The binder covers a largely helical surface of a transposase-like protein from Methanobrevibacter arboriphilus, where exposed hydrophobic side chains lie among polar and positively charged ones. It is an antibody Fv, with residues numbered sequentially along each chain. All structures and binding outcomes described here are computational predictions, and none has been measured.

Target sequence: MLANTKNERNIEFLINKYKTKQPGEKWDKKREKENGKGAWNMKQKIRIAQIMMGRLNIKGKDKERVIRIIKDIDDFKQICANCSNEKIIAVICFYIMKINNTSIKIEDYKVFIENKLNEKSCLTIITKICNYYQTKTIIL

Starting heavy and light chains: VH: DVHLQESGPGLVKPSQSLSLTCYVTGYSITGDDLLTWIRQFPGNKLEWMGYILQGDKTHYNPSLKNRISITRDTSKNQFFLKLNSVTAEDTASYYCAAMIFGEDAIKEYWGQGTTLTVSS VL: QIVLTQSPAIMSASPGEKVTLTCSASSTIQSFRLYWYQQKPGSSPKLWIYSGSILASGVPARFSGSGSGTSYSLTISSLEAEDGASYFCHQQWRIPRTFGGGTKLEIK

The two are predicted to dock like this:
């Protein structure tokens, strides 16, 4: 039994999180703007979300909804200054999944346990997202 | 002990502006708090008026659009309601409320309310 | 806007009875954005149940909230004399955020 699948995914996650320009790759002015500090941070959030959605089997329109919500949040610190990007993204994934199945629980999914989700913090984070953006793009 | 207290005039003439202050004690307002104004008409009907969040982001009831302004001053631990061009239909009890995100629970505190009468 | 309908406007019940108060929405709400408030005469409303089913601090365990979509309820498993009050549902899902008209619960 050598399914180091969790360790392999964690390593892949870390590599993707810190991925930078490849050696020899040329920058252009458009890429520099797109890869500035704000663009780089959004790329990392999207990469985190794609890995997490893969582990949670979130596909199709639900995947698009998660990505839209992440893009609509300009600054995750406005939602939770002391939260990792992973935790906020995990909460978004959890509530998108609850649209399809209201009976899911945090403890049933390794991804949520790893990101230290609990009922209270999940509710706090999603409530702040809804209050701040008051947006129809949060489809729950 | 978190405590909210509304203060303002009890009587305002039609076409004037109402200005209310919510004084907050026992807690320091943070950017995360949801600071809300609600009013209750004669007959007990409740109406959400609007709220203010961090970055001074506001959301207002569309029925009050262009008449309402909600602001805050965290250095004074206060937030404010201004309602322009009042009529007799604005006669109500006005409440301030703060939703606070605690470690284990969401909590919400309301002031005791202040009655505004608009007399012609 | 989402209209919340609470019927009847006045309800009477005796101590010890199970009481269910209803709130019907004109369109779908996510249950975590549905709230209940208790108001006694002369006092401001108090947050009673938040996010559909979570009891606010200090609320007795005999209270519960349930529902989804357009149908929500507040249940008191065994009525106590102190439970006489008006109860309002409130949605924070869409602007304008709206309250129901309330149900006044009178203790016999």
């Amino acid at each position: 039994m050598l399914a180091n699948t969790k360790n392999e995914r964690n390593i892949e996650f870390l590599i993707n999180k810190y991925k930078t320009k490849q050696p020899g790759e040329k920058w252009d002015k458009k890429r520099e703007k797109e890869n500035g500090k704000g663009a780089w941070n959004m790329k990392q959030k999207i990469r985190i979300a794609q890995i997490m959605m893969g582990r949670l089997n979130i596909k199709g329109k639900d995947k698009e909804r998660v990505i839209r919500i992440i893009k609509d949040i300009d600054d995750f610190k406005q939602i939770c200054a002391n939260c990792s990007n992973e935790k906020i993204i995990a909460v978004i994934c959890f509530y998108i999944m609850k649209i399809n199945n209201t009976s899911i629980k945090i403890e049933d999914y390794k991804v949520f346990i790893e990101n230290k989700l609990n009922e209270k913090s999940c509710l706090t984070i999603i409530t702040k997202i809804c209050n701040y953006y008051q947006t129809k793009t949060i489809i729950l | 002990d978190v405590h909210l207290q509304e203060s303002g005039p009890g009587l305002v003439k039609p076409s004037q502006s109402l200005s209310l202050t919510c004084y907050v004690t026992g807690y320091s307002i943070t950017g995360d708090d949801l600071l809300t104004w609600i009013r209750q008409f004669p007959g007990n009907k409740l109406e959400w008026m609007g709220y203010i969040l961090q970055g001074d982001k506001t959301h207002y009831n569309p029925s009050l659009k262009n008449r309402i302004s909600i602001t805050r001053d965290t250095s004074k631990n206060q937030f404010f309601l201004k309602l322009n061009s009042v009529t007799a239909e604005d006669t109500a009890s006005y409440y301030c409320a703060a939703m606070i995100f605690g470690e284990d629970a969401i909590k919400e505190y309301w002031g005791q309310g202040t009655t505004l009468t608009v007399s012609s | 806007q989402i209209v919340l309908t609470q019927s009847p406007a006045i309800m009477s019940a005796s101590p010890g009875e199970k009481v269910t108060l209803t709130c019907s929405a004109s369109s779908t709400i996510q249950s975590f954005r549905l709230y209940w408030y208790q108001q006694k005469p002369g006092s401001s409303p108090k947050l009673w149940i938040y996010s559909g089913s979570i009891l606010a601090s200090g609320v007795p365990a005999r209270f519960s909230g349930s529902g989804s979509g357009t149908s929500y309820s507040l249940t008191i498993s065994s009525l106590e004399a102190e439970d006489g009050a008006s109860y309002f549902c409130h949605q924070q899902w869409r602007i304008p955020r709206t309250f129901g008209g309330g149900t006044k619960l009178e203790i016999k």

At the outset, the heavy chain lies over target T124, T127, K128 and Y132, and the light chain over Y95, L123, I126 and C130. Both reach N131 and Q134. Each candidate is built from the best design so far, the parent sequence, and compared with it. Binder residues are labelled heavy or light, and all others belong to the target.

With heavy L34Q/light Q30D/light R33V, the modelled interface deteriorates sharply. Heavy Q34 adds a hydrogen bond to N131, and light D30 gains one to Y95. Light V33, in CDR-L1, still meets C130 but lacks the arginine's bond to N131. The new bonds may not repay the cost of burying polar groups and shortening a side chain.

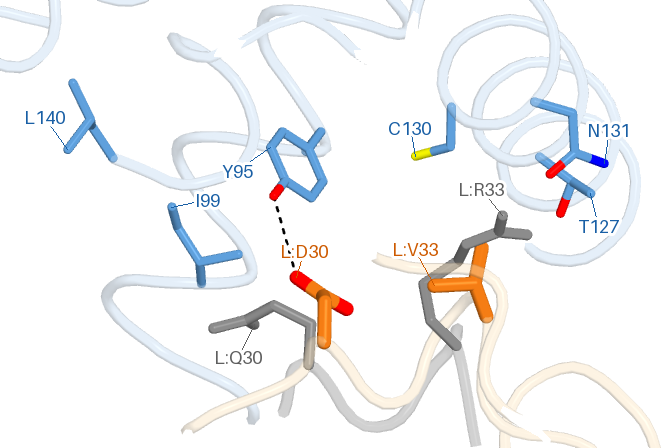
Light R33V and light Q30D near target Y95, C130 and N131, with old side chains in gray, new ones in orange and target residues in blue. Dashes in these pictures mark polar contacts in a single prediction; some don't hold up in repeat predictions, and the text doesn't count them.

Heavy Y51F/light R33L leaves the modelled interface essentially unchanged. Without its hydroxyl, heavy F51 in CDR-H2 loses the bonds to Q134 and the N131 backbone. Light L33 keeps C130 but gives up the bond to N131, while contacts appear elsewhere at K120 and S121. The lost bonds therefore seem dispensable or replaceable.

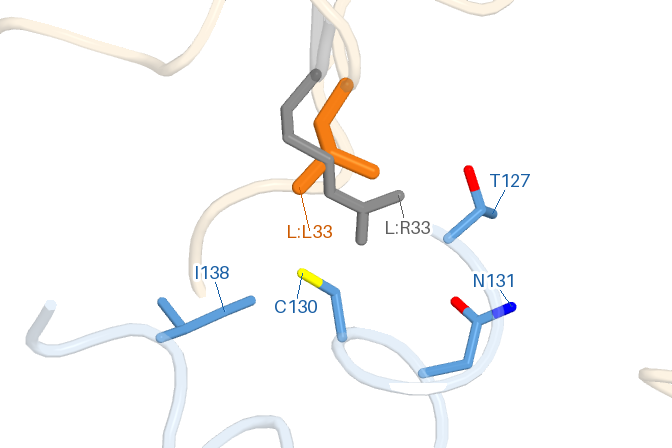
Light R33L beside target T127, C130 and N131.

The modelled interface deteriorates with heavy Y51T/heavy F101A/light R97Y, and the binder shifts its pose. Heavy F101 in CDR-H3 had covered T124, T127 and K128, whereas the alanine sits by Y132. Heavy T51 loses steady contact, light Y97 bonds to Q134 but not N131, and the salt bridge from heavy D32 to K128 breaks. Removing the heavy-chain rings plausibly loosens the fit against the helix.

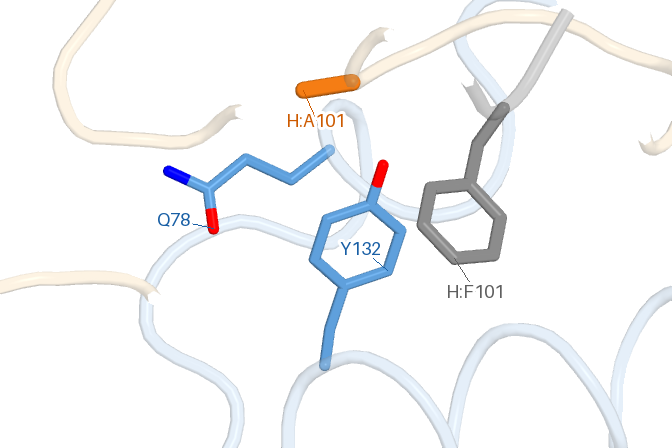
Heavy F101A near target Q78 and Y132, with the earlier binder superposed on the new pose.

Heavy I106R/light R33A/light I95Y causes a steep deterioration in the modelled interface. The original residues met T127, C130, N131 and Q134, but the candidate cannot be placed reliably, so its contacts offer no explanation. Added charge, lost bulk or crowding could each contribute.

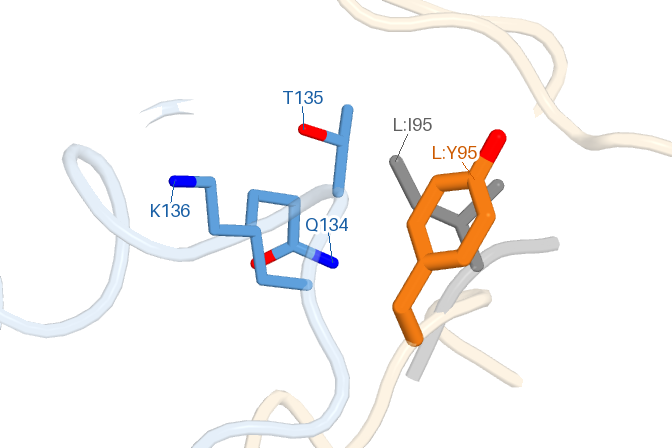
Light I95Y beside target Q134, T135 and K136.

For heavy Q54L/light R97Q, the modelled interface holds steady. Heavy L54 retains Q78 but leaves Y132. In CDR-L3, light Q97 only grazes Q134, where arginine bonded to both N131 and Q134. A new backbone hydrogen bond between light Q92 and Q134 may compensate.

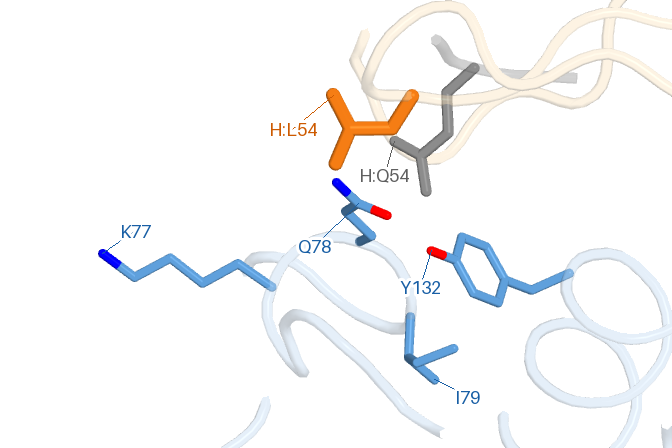
Heavy Q54L beside target Q78 and Y132.

Under heavy L53F/heavy F101S/light Y35Q, the modelled interface deteriorates. Heavy F53 adds K128 to the leucine's contacts with N131 and Y132, and light Q35 loses a marginal contact with T127. Heavy S101 merely brushes the stretch that phenylalanine covered, again suggesting that this position needs hydrophobic bulk.

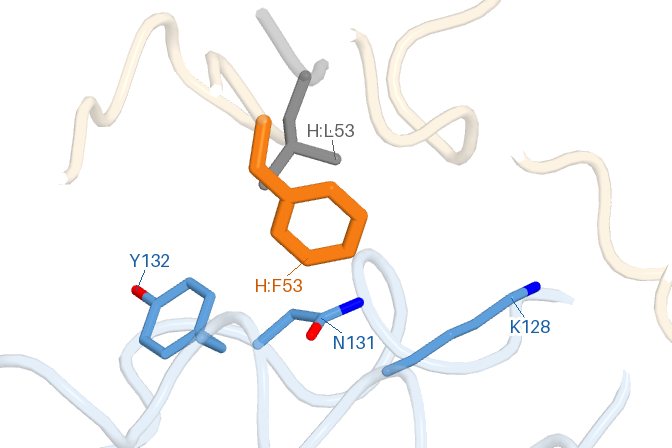
Heavy L53F against target K128, N131 and Y132.

Heavy L53I/heavy F101I/heavy E103Q makes little difference to the modelled interface. Heavy I101 preserves contact with T124, T127 and K128, so a sizeable aliphatic group can apparently replace the ring. Heavy I53 keeps Y132 but loses N131, and heavy Q103 gains a backbone hydrogen bond with T124.

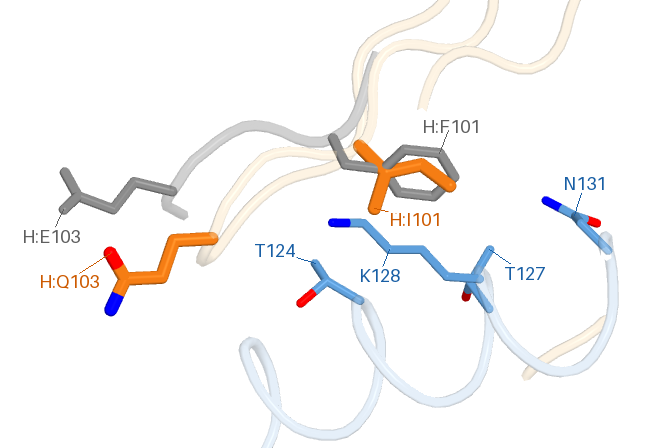
Heavy F101I and heavy E103Q near target T124, T127 and K128.

The modelled interface is similarly unmoved by light Y50N/light I95P. Light Y50, a framework residue, had only skimmed L123, so asparagine forfeits little by losing it. Light P95 rests against Q134 as isoleucine did, which suggests that a compact nonpolar side chain suffices there.

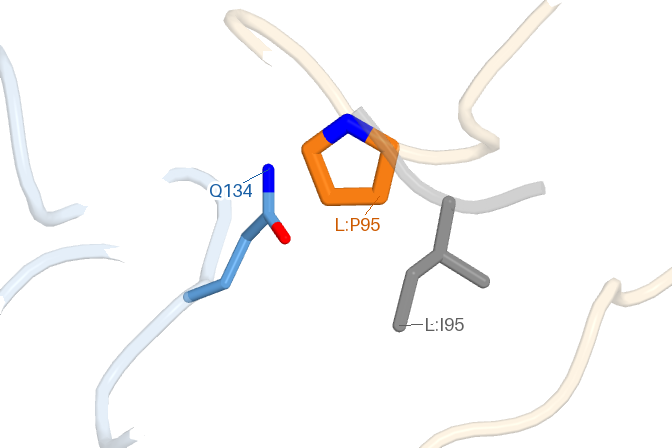
Light I95P beside target Q134.

Heavy I106T/light Y50V also produces no appreciable change in the modelled interface. The smaller, more polar heavy T106 leaves T127 and just grazes T124, while light V50 stays at the fringe of L123. Neither original side chain appears essential.

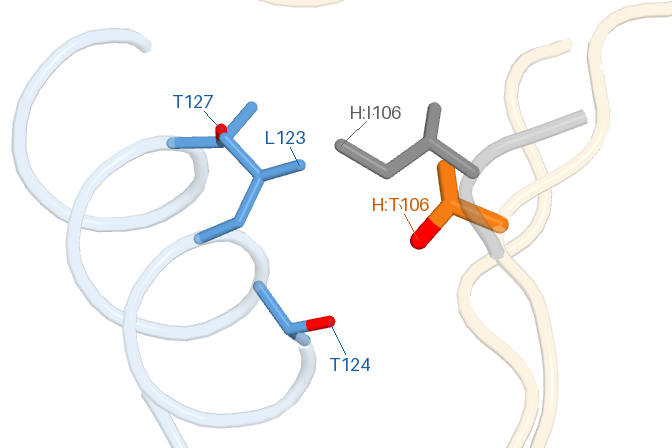
Heavy I106T near target L123, T124 and T127.

With heavy D32E/heavy H59R/heavy G102L, the modelled interface improves. In CDR-H1, the longer heavy E32 keeps the salt bridge to K128 and reaches the backbone of A81 in a target loop. Heavy R59 in CDR-H2 bonds to the Q134 backbone, where histidine bonded to that of Y132. Heavy L102 makes only glancing contact with T124, and heavy Y51 and heavy K57 now meet T135. Longer side chains reaching exposed backbone may explain the gain, although no edit is tested alone. This candidate becomes the parent sequence.

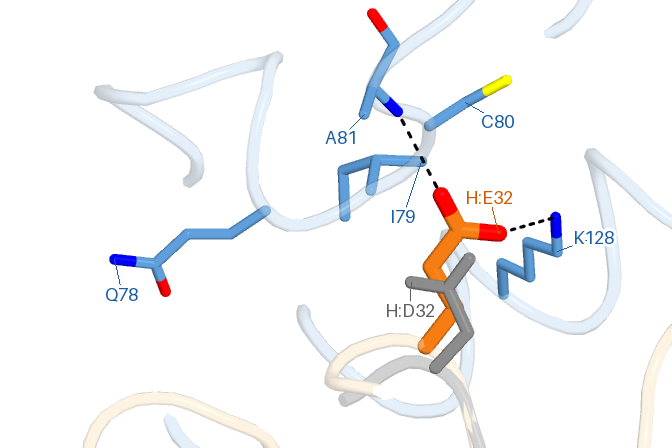
Heavy D32E near target A81 and K128.

Heavy T58L/light R33S/light R97S makes the modelled interface deteriorate severely. The serines hold none of the arginines' contacts with C130, N131 and Q134, probably because they are too short. Heavy L58 loses a faint contact with T135, and the recently acquired contacts with T135 and the Q134 backbone also disappear.

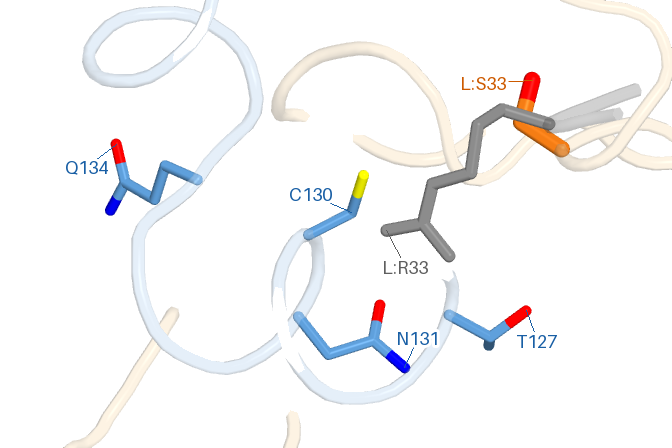
Light R33S near target C130, N131 and Q134.

The modelled interface also deteriorates with light F32V/light S51N. Light F32 in CDR-L1 spanned a hydrophobic patch formed by Y95, L123, I126 and C130, of which valine reaches only L123. Light N51 keeps L123 and adds a hydrogen bond to T127, which seems too little to offset the uncovered surface.

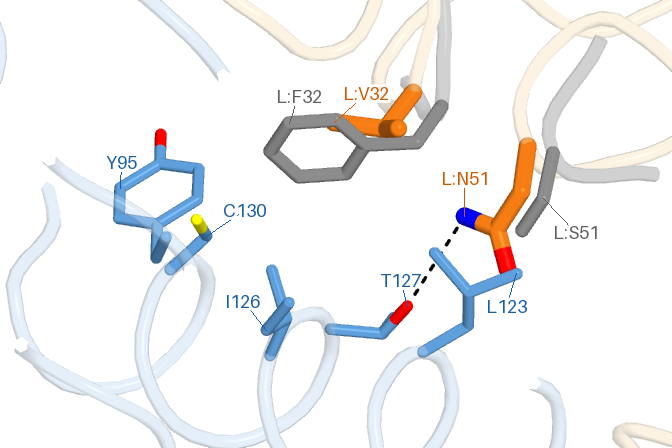
Light F32V and light S51N near target Y95, L123, I126, T127 and C130.

A large deterioration of the modelled interface follows heavy K57W/heavy R59Y. The lysine lay along Y132 and T135, and the arginine bonded to the Q134 backbone. No dependable pose emerges for the candidate, so it is only conjecture that rigid rings fit poorly where flexible, charged side chains stood.

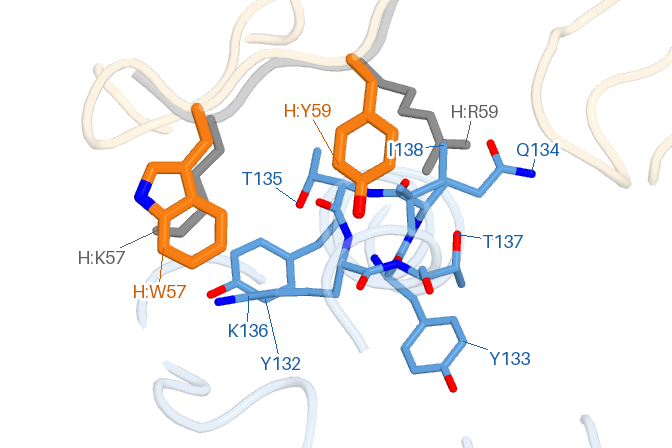
Heavy K57W and heavy R59Y near target Y132, Q134 and T135, with the candidate superposed on the parent's pose.

Heavy L53I/light R33M improves the modelled interface. Heavy I53 retains N131 and Y132 and adds T135. Light M33 gives up the bond to N131 but stays against C130, where a long, uncharged side chain may suit the hydrophobic surroundings. Heavy L53I appeared earlier in a candidate that showed no gain, so any benefit from it may depend on context. Both edits enter the parent sequence.

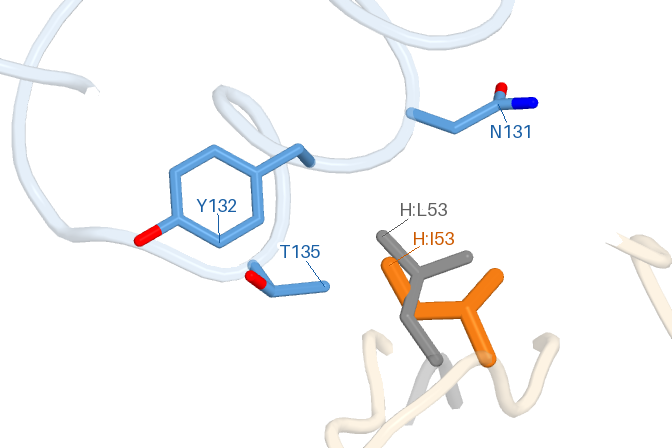
Heavy L53I against target N131, Y132 and T135.

With heavy D104T/light R97T, the modelled interface deteriorates drastically. Heavy D104 lay against K120 and S121, and light R97 bonded to N131 and Q134. The candidate has no trustworthy placement, leaving the cause unresolved, though threonine lacks both the aspartate's charge and the arginine's reach.

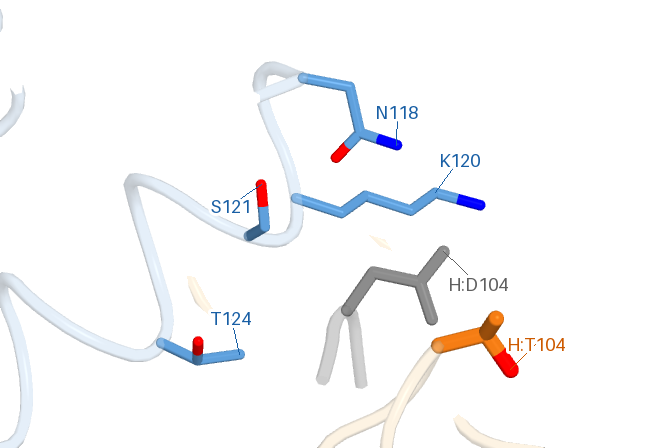
Heavy D104T near target K120 and S121, with the candidate superposed on the parent's pose.

The best design overall carries heavy D32E/heavy L53I/heavy H59R/heavy G102L/light R33M. Its modelled interface is confidently predicted and greatly improved over the start.

Final heavy and light chains: VH: DVHLQESGPGLVKPSQSLSLTCYVTGYSITGEDLLTWIRQFPGNKLEWMGYIIQGDKTRYNPSLKNRISITRDTSKNQFFLKLNSVTAEDTASYYCAAMIFLEDAIKEYWGQGTTLTVSS VL: QIVLTQSPAIMSASPGEKVTLTCSASSTIQSFMLYWYQQKPGSSPKLWIYSGSILASGVPARFSGSGSGTSYSLTISSLEAEDGASYFCHQQWRIPRTFGGGTKLEIK

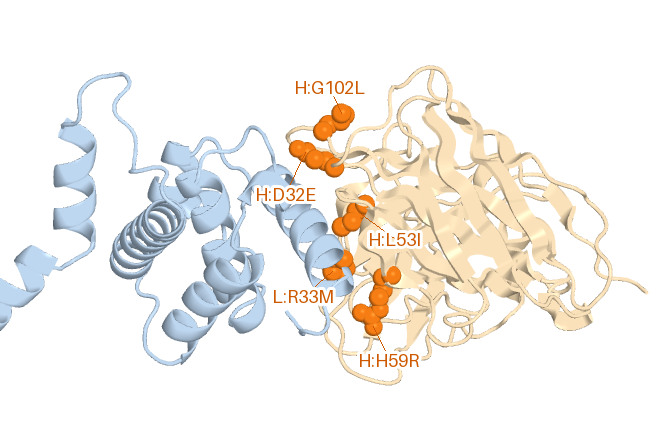
The final complex, with the target in pale blue, the binder in pale orange and side chains that differ from the start as orange spheres.

The predictions favor hydrophobic cover along the target helix: a large ring at light 32 over Y95, L123 and I126, phenylalanine or isoleucine at heavy 101 over T124, T127 and K128, and isoleucine at heavy 53 against N131, Y132 and T135. At light 33, beside C130, methionine accompanies improvement and leucine is tolerated. Around this core, they favor long polar side chains: glutamate at heavy 32 for K128 and the A81 backbone, arginine at heavy 59 for the Q134 backbone, and arginine at light 97 for N131 and Q134, although glutamine is tolerated there.

They disfavor small residues at light 32, light 33, light 97 and heavy 101, and paired aromatics at heavy 57 and 59. Added hydrogen bonds do not appear to rescue lost hydrophobic contact. Because every candidate combines edits, each of these preferences remains an inference.